The binder covers a patch on a phosphopantetheine-binding protein from Nitrospirota, where helical segments and neighbouring loops present a mixture of hydrophobic, polar and charged side chains. The binder is a nanobody, with both chains numbered sequentially rather than by an antibody scheme. All structures and effects on binding are computed, not measured.

Target sequence: MTEEVDMTREEVKDNLVKIIGEVLPGEDVSDIADDNVPFVNRVEMDSMDFLDIVLSLTKEYKIDIPDSDFSHLRTMKDTLDYLMPKIS

Starting nanobody: QVQLQESGGGLVQAGGSLRLSCAASGHGFILYIVGWFRQAPGKEREFVGAINLLSDSISYADSVKDRFTISRDNAKNTVYLEMNNLKPEDTAVYYCAATRAGTRIAVGPEEYDYWGQGTQVTVSS

Folding the sequences together gives this model.
């Protein structure tokens, strides 16, 4: 029985923290891993920053994220729940 | 690009309540600040309040903060302005407006890129 080695939820979470930190280099991202809190409650982020994060996700994972799905990308939990089924 | 349409204006007695709606169409509504402005005859357009749909941050002009409430319905891409304890001086054309979300609430009308057509609110004594 063989499964392709997939990124774990924790690995995707760690990678997301890294991406957000790269987009927002002056921000302290240590609190952004809290599953229950919107990212914008922890770090200052404008709409261009949000779009840069989405762009990084689409490029890294080679997925499409339509803007109708952006409301699912507000917390660590919701973002991971969105990403995990799409990462292959 | 976003298109805005206000509704819910009308004639109301002093002390009454009215709820305005700002319905949006277009893409990426969550990326916007939606502001409410009003313009009485012979006066300049005045900031009433705004909501940053990305952050859920809300700000009100001091003159209305105890009487007006802004809320949203994400499923309908709609922002509401609930106006309570209305006074004759609240009589104005009310506009909703939108601009891409920054880190702070924009309070100047010149900062807003998209505007609705306006809805008349008249408060009689």
């Amino acid at each position: 029985m063989t499964e392709e080695v997939d990124m774990t939820r924790e690995e995707v979470k760690d990678n997301l923290v890294k991406i957000i930190g790269e987009v927002l280099p002056g921000e302290d991202v240590s609190d952004i891993a809290d599953d229950n809190v919107p990212f914008v409650n922890r770090v200052e982020m404008d709409s261009m920053d949000f779009l840069d994060i989405v762009l990084s996700l689409t490029k890294e994972y080679k997925i499409d994220i339509p803007d109708s799905d952006f409301s699912h990308l507000r917390t660590m939990k919701d973002t991971l729940d969105y990403l995990m089924p799409k990462i292959s | 690009q976003v298109q805005l349409q206000e509704s819910g204006g009308g004639l109301v007695q002093a002390g009454g309540s009215l709820r305005l709606s700002c319905a949006a169409s277009g893409h990426g509504f969550i990326l916007y600040i939606v502001g409410w402005f009003r313009q009485a005859p012979g006066k300049e357009r005045e900031f009433v309040g705004a909501i940053n749909l990305l952050s859920d941050s809300i700000s009100y002009a001091d003159s209305v903060k105890d009487r007006f409430t802004i809320s949203r319905d994400n499923a309908k891409n709609t922002v509401y302005l609930e106006m309570n304890n209305l006074k004759p001086e609240d009589t104005a054309v009310y506009y909703c407006a939108a601009t891409r979300a920054g880190t702070r609430i924009a309070v100047g009308p010149e900062e807003y890129d998209y505007w609705g057509q306006g809805t008349q609110v008249t408060v009689s004594s």

Each candidate carries mutations in the nanobody and is compared with the parent, the best design up to that point.

## Candidate 1: G28L, I30F, R100L

G28L and I30F alter CDR1, and R100L alters CDR3. The original residues have no assignable contacts, since the starting design cannot be placed reliably on the target. The candidate ranks far higher and becomes the parent. L28 lies against target D67 and F70, F30 against F50, F70, S71 and R74, and L100 against S47. Added hydrophobic surface probably suits the target's phenylalanines, though no single mutation can be credited.

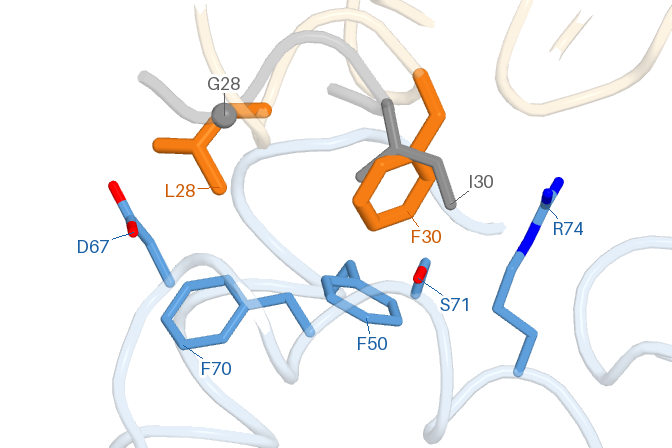
I30F and G28L with target F50, D67, F70, S71 and R74; old side chains are gray, new ones orange and target residues blue. Throughout, dashed lines are the polar contacts of just the one model drawn; the text follows the consensus of the predictions, so the two can differ.

## Candidate 2: S55R, T103I

S55R replaces a CDR2 serine that grazes target V40, and T103I a CDR3 threonine resting on target E44. Predicted binding is improved, and both mutations are kept. R55 hydrogen-bonds to the backbone of target M45, while I103 contacts E44 and D46. The larger side chains plausibly reach more of this loop.

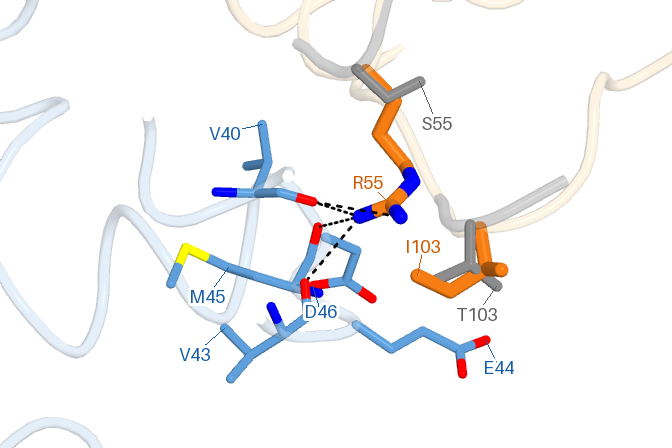
T103I and S55R beside target V40 and V43 to D46.

## Candidate 3: F30T, L54N

F30T removes the ring touching target F50, F70, S71 and R74, while L54N changes a CDR2 leucine touching V40, D46 and S47. The pair ranks far lower and is discarded. No reliable binding mode emerges, perhaps because small polar groups cannot replace the lost hydrophobic surface.

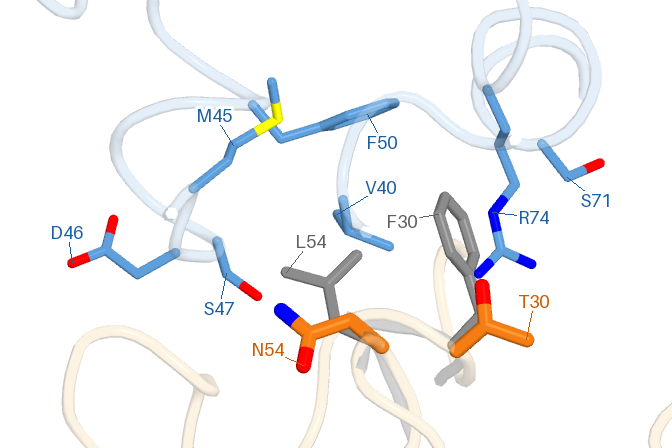
L54N and F30T, overlaid on the parent's pose, near target V40, F50 and R74.

## Candidate 4: L54Q, I103N

Amides replace L54, which meets target V40, D46 and S47, and I103, which meets E44 and D46. This is predicted to diminish binding greatly, so the parent stands. The placement becomes uncertain. Amides are costly to bury without hydrogen-bond partners, which may matter at either site.

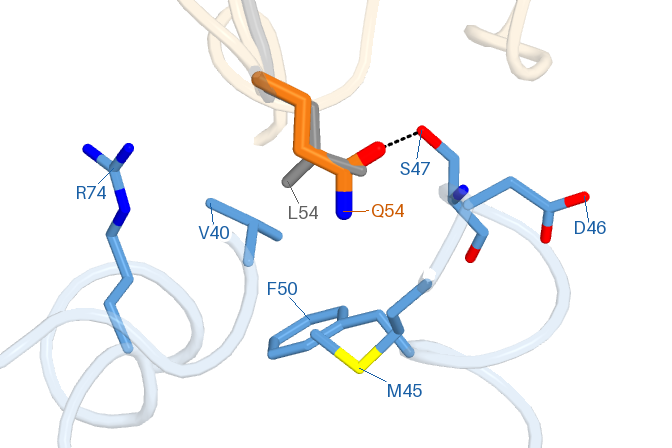
L54Q near target V40, D46 and S47.

## Candidate 5: L31F, R55H

L31F enlarges a CDR1 residue that touches target S47, F50 and L51 and hydrogen-bonds to S47 through its backbone. R55H replaces the arginine bonded to the target M45 backbone. The candidate ranks much worse and is dropped. Its position is unresolved; the phenyl ring may crowd the site, or histidine may fall short of M45.

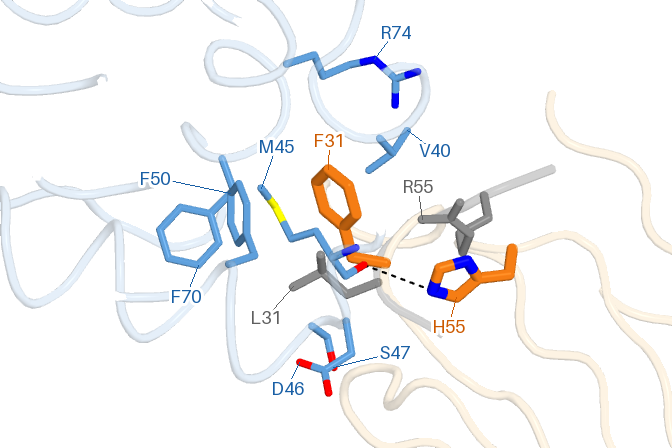
L31F and R55H with target M45, S47 and F50.

## Candidate 6: F30V, L54Q, L100D

These mutations affect F30, lying on target F50, F70, S71 and R74; L54, on V40, D46 and S47; and L100, which only brushes S47 and M48. Predicted binding is sharply reduced, and none is retained. No dependable complex forms in the model. Each removes nonpolar surface, and D100 also adds negative charge against an acidic target.

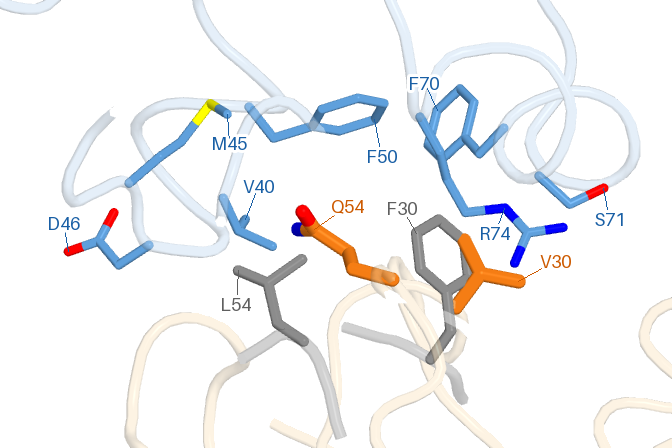
F30V and L54Q near target V40, F50 and F70.

## Candidate 7: L28N, L54D

L28N changes the leucine against target D67 and F70, and L54D the one against V40, D46 and S47. The candidate is predicted to bind far more weakly, leaving the parent in place. It has no settled orientation. Both replacements keep roughly leucine's shape but are polar, and D54 might be repelled by target D46.

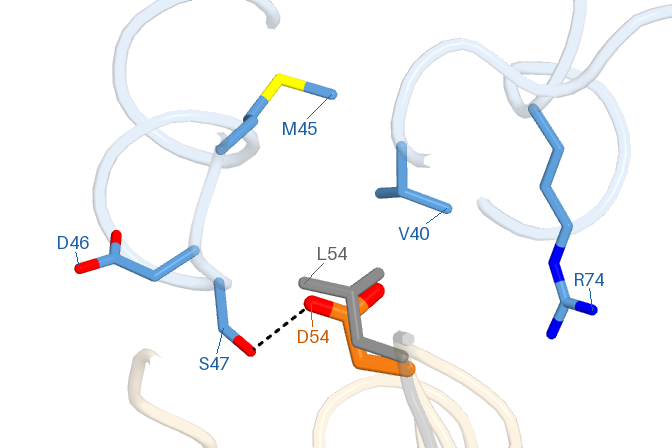
L54D beside target V40, D46 and S47.

## Candidate 8: R55S, A101V

R55S restores serine where arginine bonds to the target M45 backbone. A101V enlarges a CDR3 residue sharing a backbone-to-backbone hydrogen bond with target S47. Together they rank far lower and are rejected. The pose cannot be trusted; serine probably lacks the reach, and a branched valine may hinder close backbone approach.

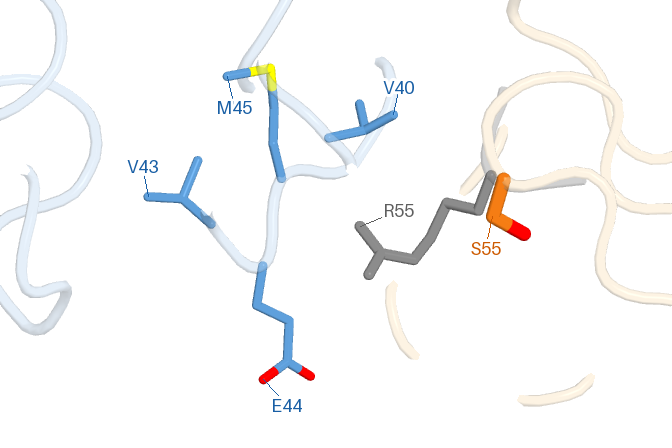
R55S, overlaid on the parent's pose, near target V40, V43, E44 and M45.

## Candidate 9: L54S, I103K

L54S shortens the side chain on target V40, D46 and S47, and I103K puts a positive charge at the residue touching E44 and D46. Predicted binding is greatly reduced, and the parent is kept. Yet S54 hydrogen-bonds to target S47, K103 forms salt bridges with D46 and D49, and binder R55 gains one with E44. Such charge pairs, often weak when exposed to water, apparently do not repay the lost hydrophobic contact.

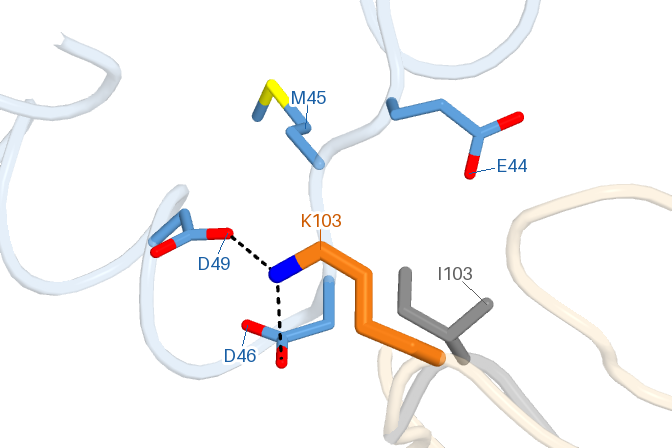
I103K with target E44, M45, D46 and D49.

## Candidate 10: L28T, A101V

Threonine replaces L28, which meets target D67 and F70, and valine replaces A101, the backbone partner of target S47. The candidate ranks much worse and is set aside. T28 keeps the same neighbours, but V101 loses the hydrogen bond and only skims target M48. That loss is a plausible cause, although the smaller T28 may also contribute.

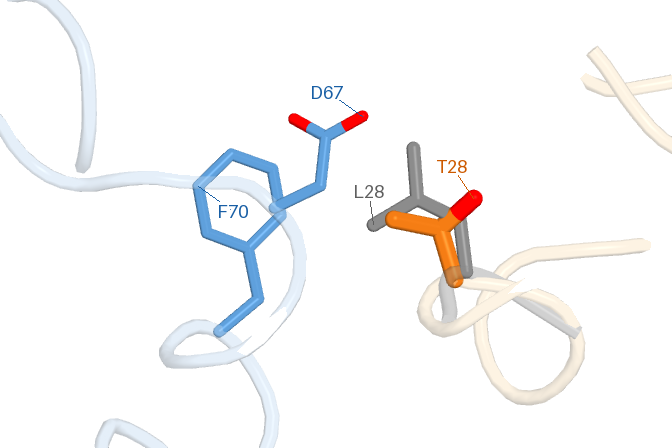
L28T against target D67 and F70.

## Candidate 11: L28N, L54V

L28N, at the contact with target D67 and F70, is now paired with L54V, at the contact with V40, D46 and S47. The combination is predicted to diminish binding severely and is not adopted. No credible docking results. Valine is hydrophobic but may be too short, or N28 alone may account for the drop.

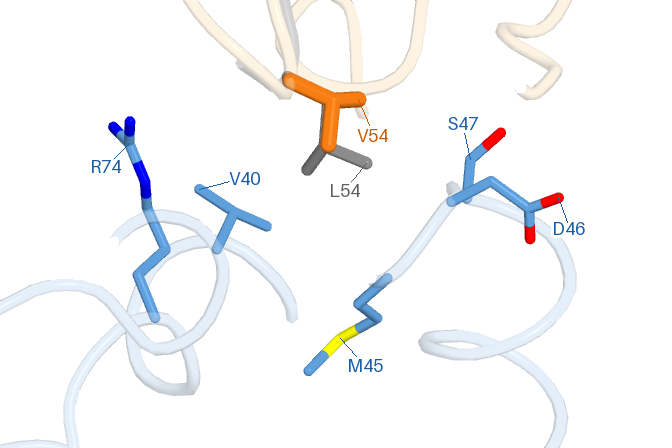
L54V near target V40, D46 and S47.

## Candidate 12: I33E, L54F

I33E changes a CDR1 residue with no persistent target contact, and L54F puts a ring where leucine meets target V40, D46 and S47. The candidate is predicted to bind more tightly and becomes the parent. F54 keeps those neighbours, adds target M45 and F50, and makes a backbone hydrogen bond with R74. Binder R55 now also rests on target V40, and L100 on M48 and L51. Fuller packing around F54 is the likely reason, though an indirect effect of E33, which still makes no steady contact, cannot be excluded.

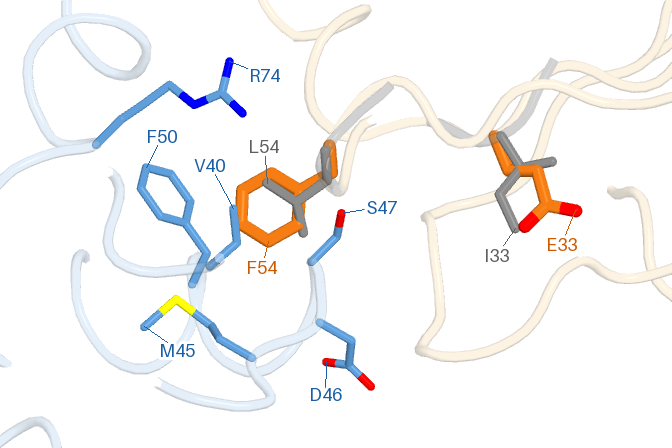
L54F and I33E with target V40, M45, F50 and R74.

## Candidate 13: L31G, F54Y

L31G removes the side chain on target S47, F50 and L51. F54Y adds a hydroxyl to the ring amid target V40, M45, D46, S47 and F50. The pair ranks far lower and is not carried forward. The model finds no firm placement; glycine may leave a gap and loosen CDR1, and the hydroxyl may not fit.

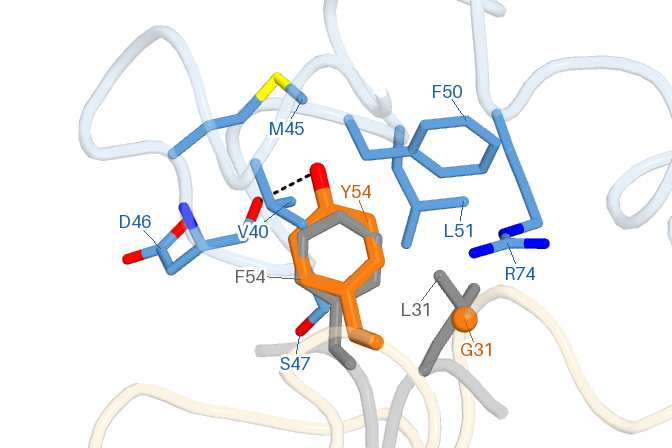
F54Y and L31G near target M45, S47, F50 and L51.

## Candidate 14: L31M, L53R

L31M alters the contact with target S47, F50 and L51, while L53R changes a CDR2 leucine that just reaches target R74. Predicted binding is much reduced, so the parent remains. The complex is poorly defined. R53 could repel R74, and flexible methionine may fill the site less well than leucine.

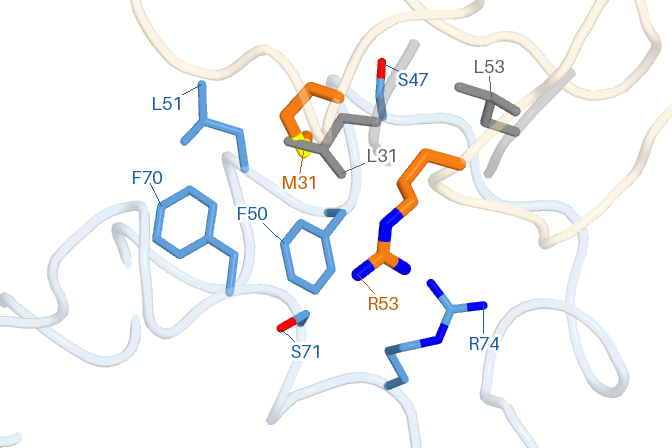
L31M and L53R with target F50, L51 and R74.

## Candidate 15: L28N, A101T

L28N replaces the leucine on target D67 and F70, and A101T the alanine backbone-bonded to target S47. This candidate ranks far worse and is discarded. Its binding mode is uncertain. Threonine branches like valine and may obstruct the backbone bond, while asparagine is probably a poor partner for F70.

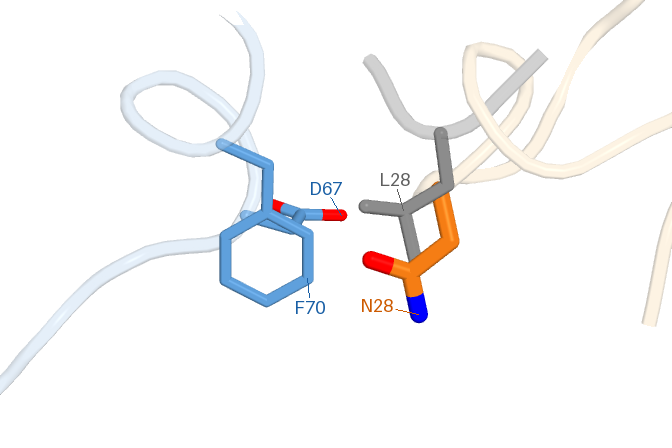
L28N beside target D67 and F70.

## Candidate 16: L31Q, F54Y

L31Q puts an amide where leucine meets target S47, F50 and L51, and F54Y modifies the ring spanning target V40 to F50. The candidate is predicted to bind much more weakly, and neither mutation is kept. It lacks a convincing pose. Both add polarity to largely hydrophobic contacts, but tyrosine's own effect cannot be separated from the change at 31.

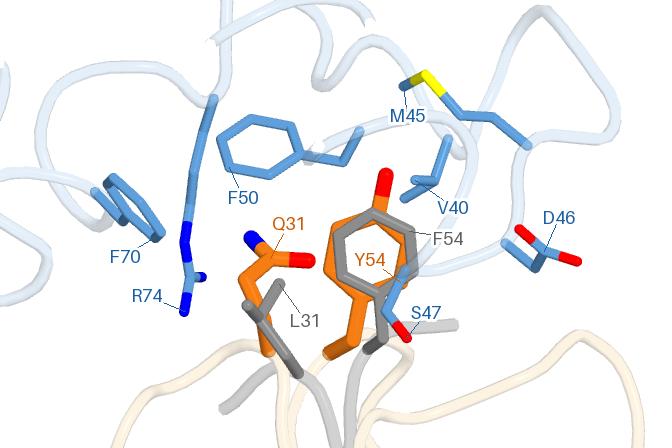
F54Y and L31Q near target V40, S47 and F50.

## Candidate 17: L100F, I103E

In CDR3, L100F enlarges the residue on target S47, M48 and L51, and I103E charges the one on E44, M45 and D46. The result ranks far lower than the parent, which is retained. F100 keeps target M48 and L51 but loses S47, E103 sits close to the like-charged E44, and binder R55 leaves target V40. Repulsion is a likely contributor, and the ring may also fit poorly.

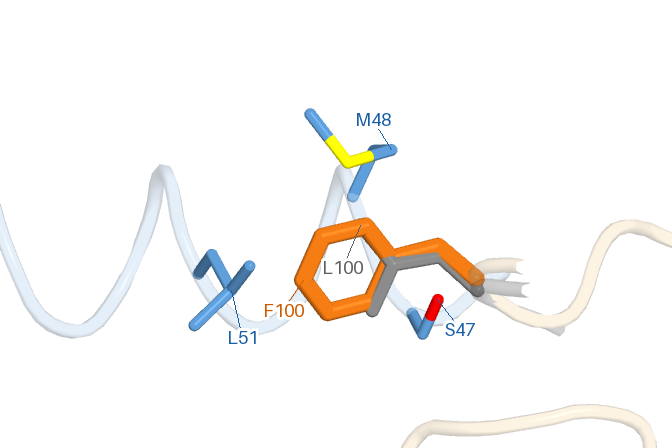
L100F with target S47, M48 and L51.

## Candidate 18: F30T, R55I

F30T replaces the ring on target F50, F70, S71 and R74, and R55I the arginine that touches V40 and bonds to the M45 backbone. Predicted binding is greatly reduced, and both are rejected. T30 merely grazes target R74, while I55 keeps V40 but cannot make the side-chain hydrogen bond. Binder H27 loses target S68, and L100 loses M48 and L51. New contacts of binder L31 with F70 and F54 with R74 seemingly fail to compensate.

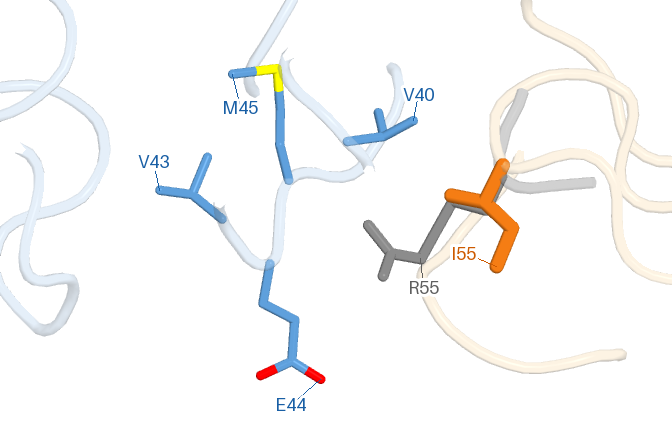
R55I beside target V40, V43, E44 and M45.

## The resulting design

Candidate 12 is the best overall, ranking far higher than the start, with a confidently predicted interface. It carries G28L, I30F, I33E, L54F, S55R, R100L and T103I.

Final nanobody: QVQLQESGGGLVQAGGSLRLSCAASGHLFFLYEVGWFRQAPGKEREFVGAINLFRDSISYADSVKDRFTISRDNAKNTVYLEMNNLKPEDTAVYYCAATLAGIRIAVGPEEYDYWGQGTQVTVSS

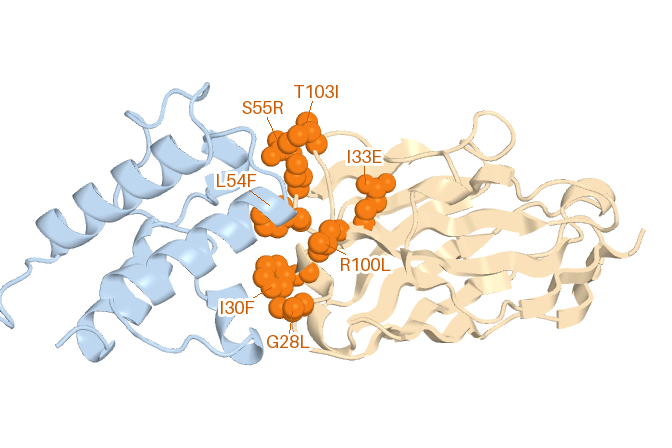
The final complex, with the target pale blue, the binder pale orange and side chains that differ from the start as orange spheres.

## What the target asks of a binder

Because mutations always come in groups, preferences at single positions remain inferences. The predictions favor hydrophobic coverage around target F50 and F70: binder L28 on D67 and F70, F30 spanning both rings, and L31 on S47, F50 and L51, with H27 alongside at D67 and S68. They also favor phenylalanine at binder position 54, among target V40, M45 and F50, leucine at 100 against M48 and L51, and isoleucine at 103 along E44 to D46.

The favored polar contacts involve backbone atoms: binder L31 and A101 with target S47, F54 with R74, and the long R55 side chain with M45. Keeping position 101 small appears to preserve its bond.

The predictions argue against smaller or more polar residues at binder positions 28, 30, 31 and 54, replacing R55, branching at 101, acids near target E44 and D46, and arginine beside target R74. Extra bulk is not uniformly favored, since candidates with phenylalanine at 31 or 100 rank far lower. Even on this acidic surface, trading hydrophobic contact for salt bridges is not predicted to help.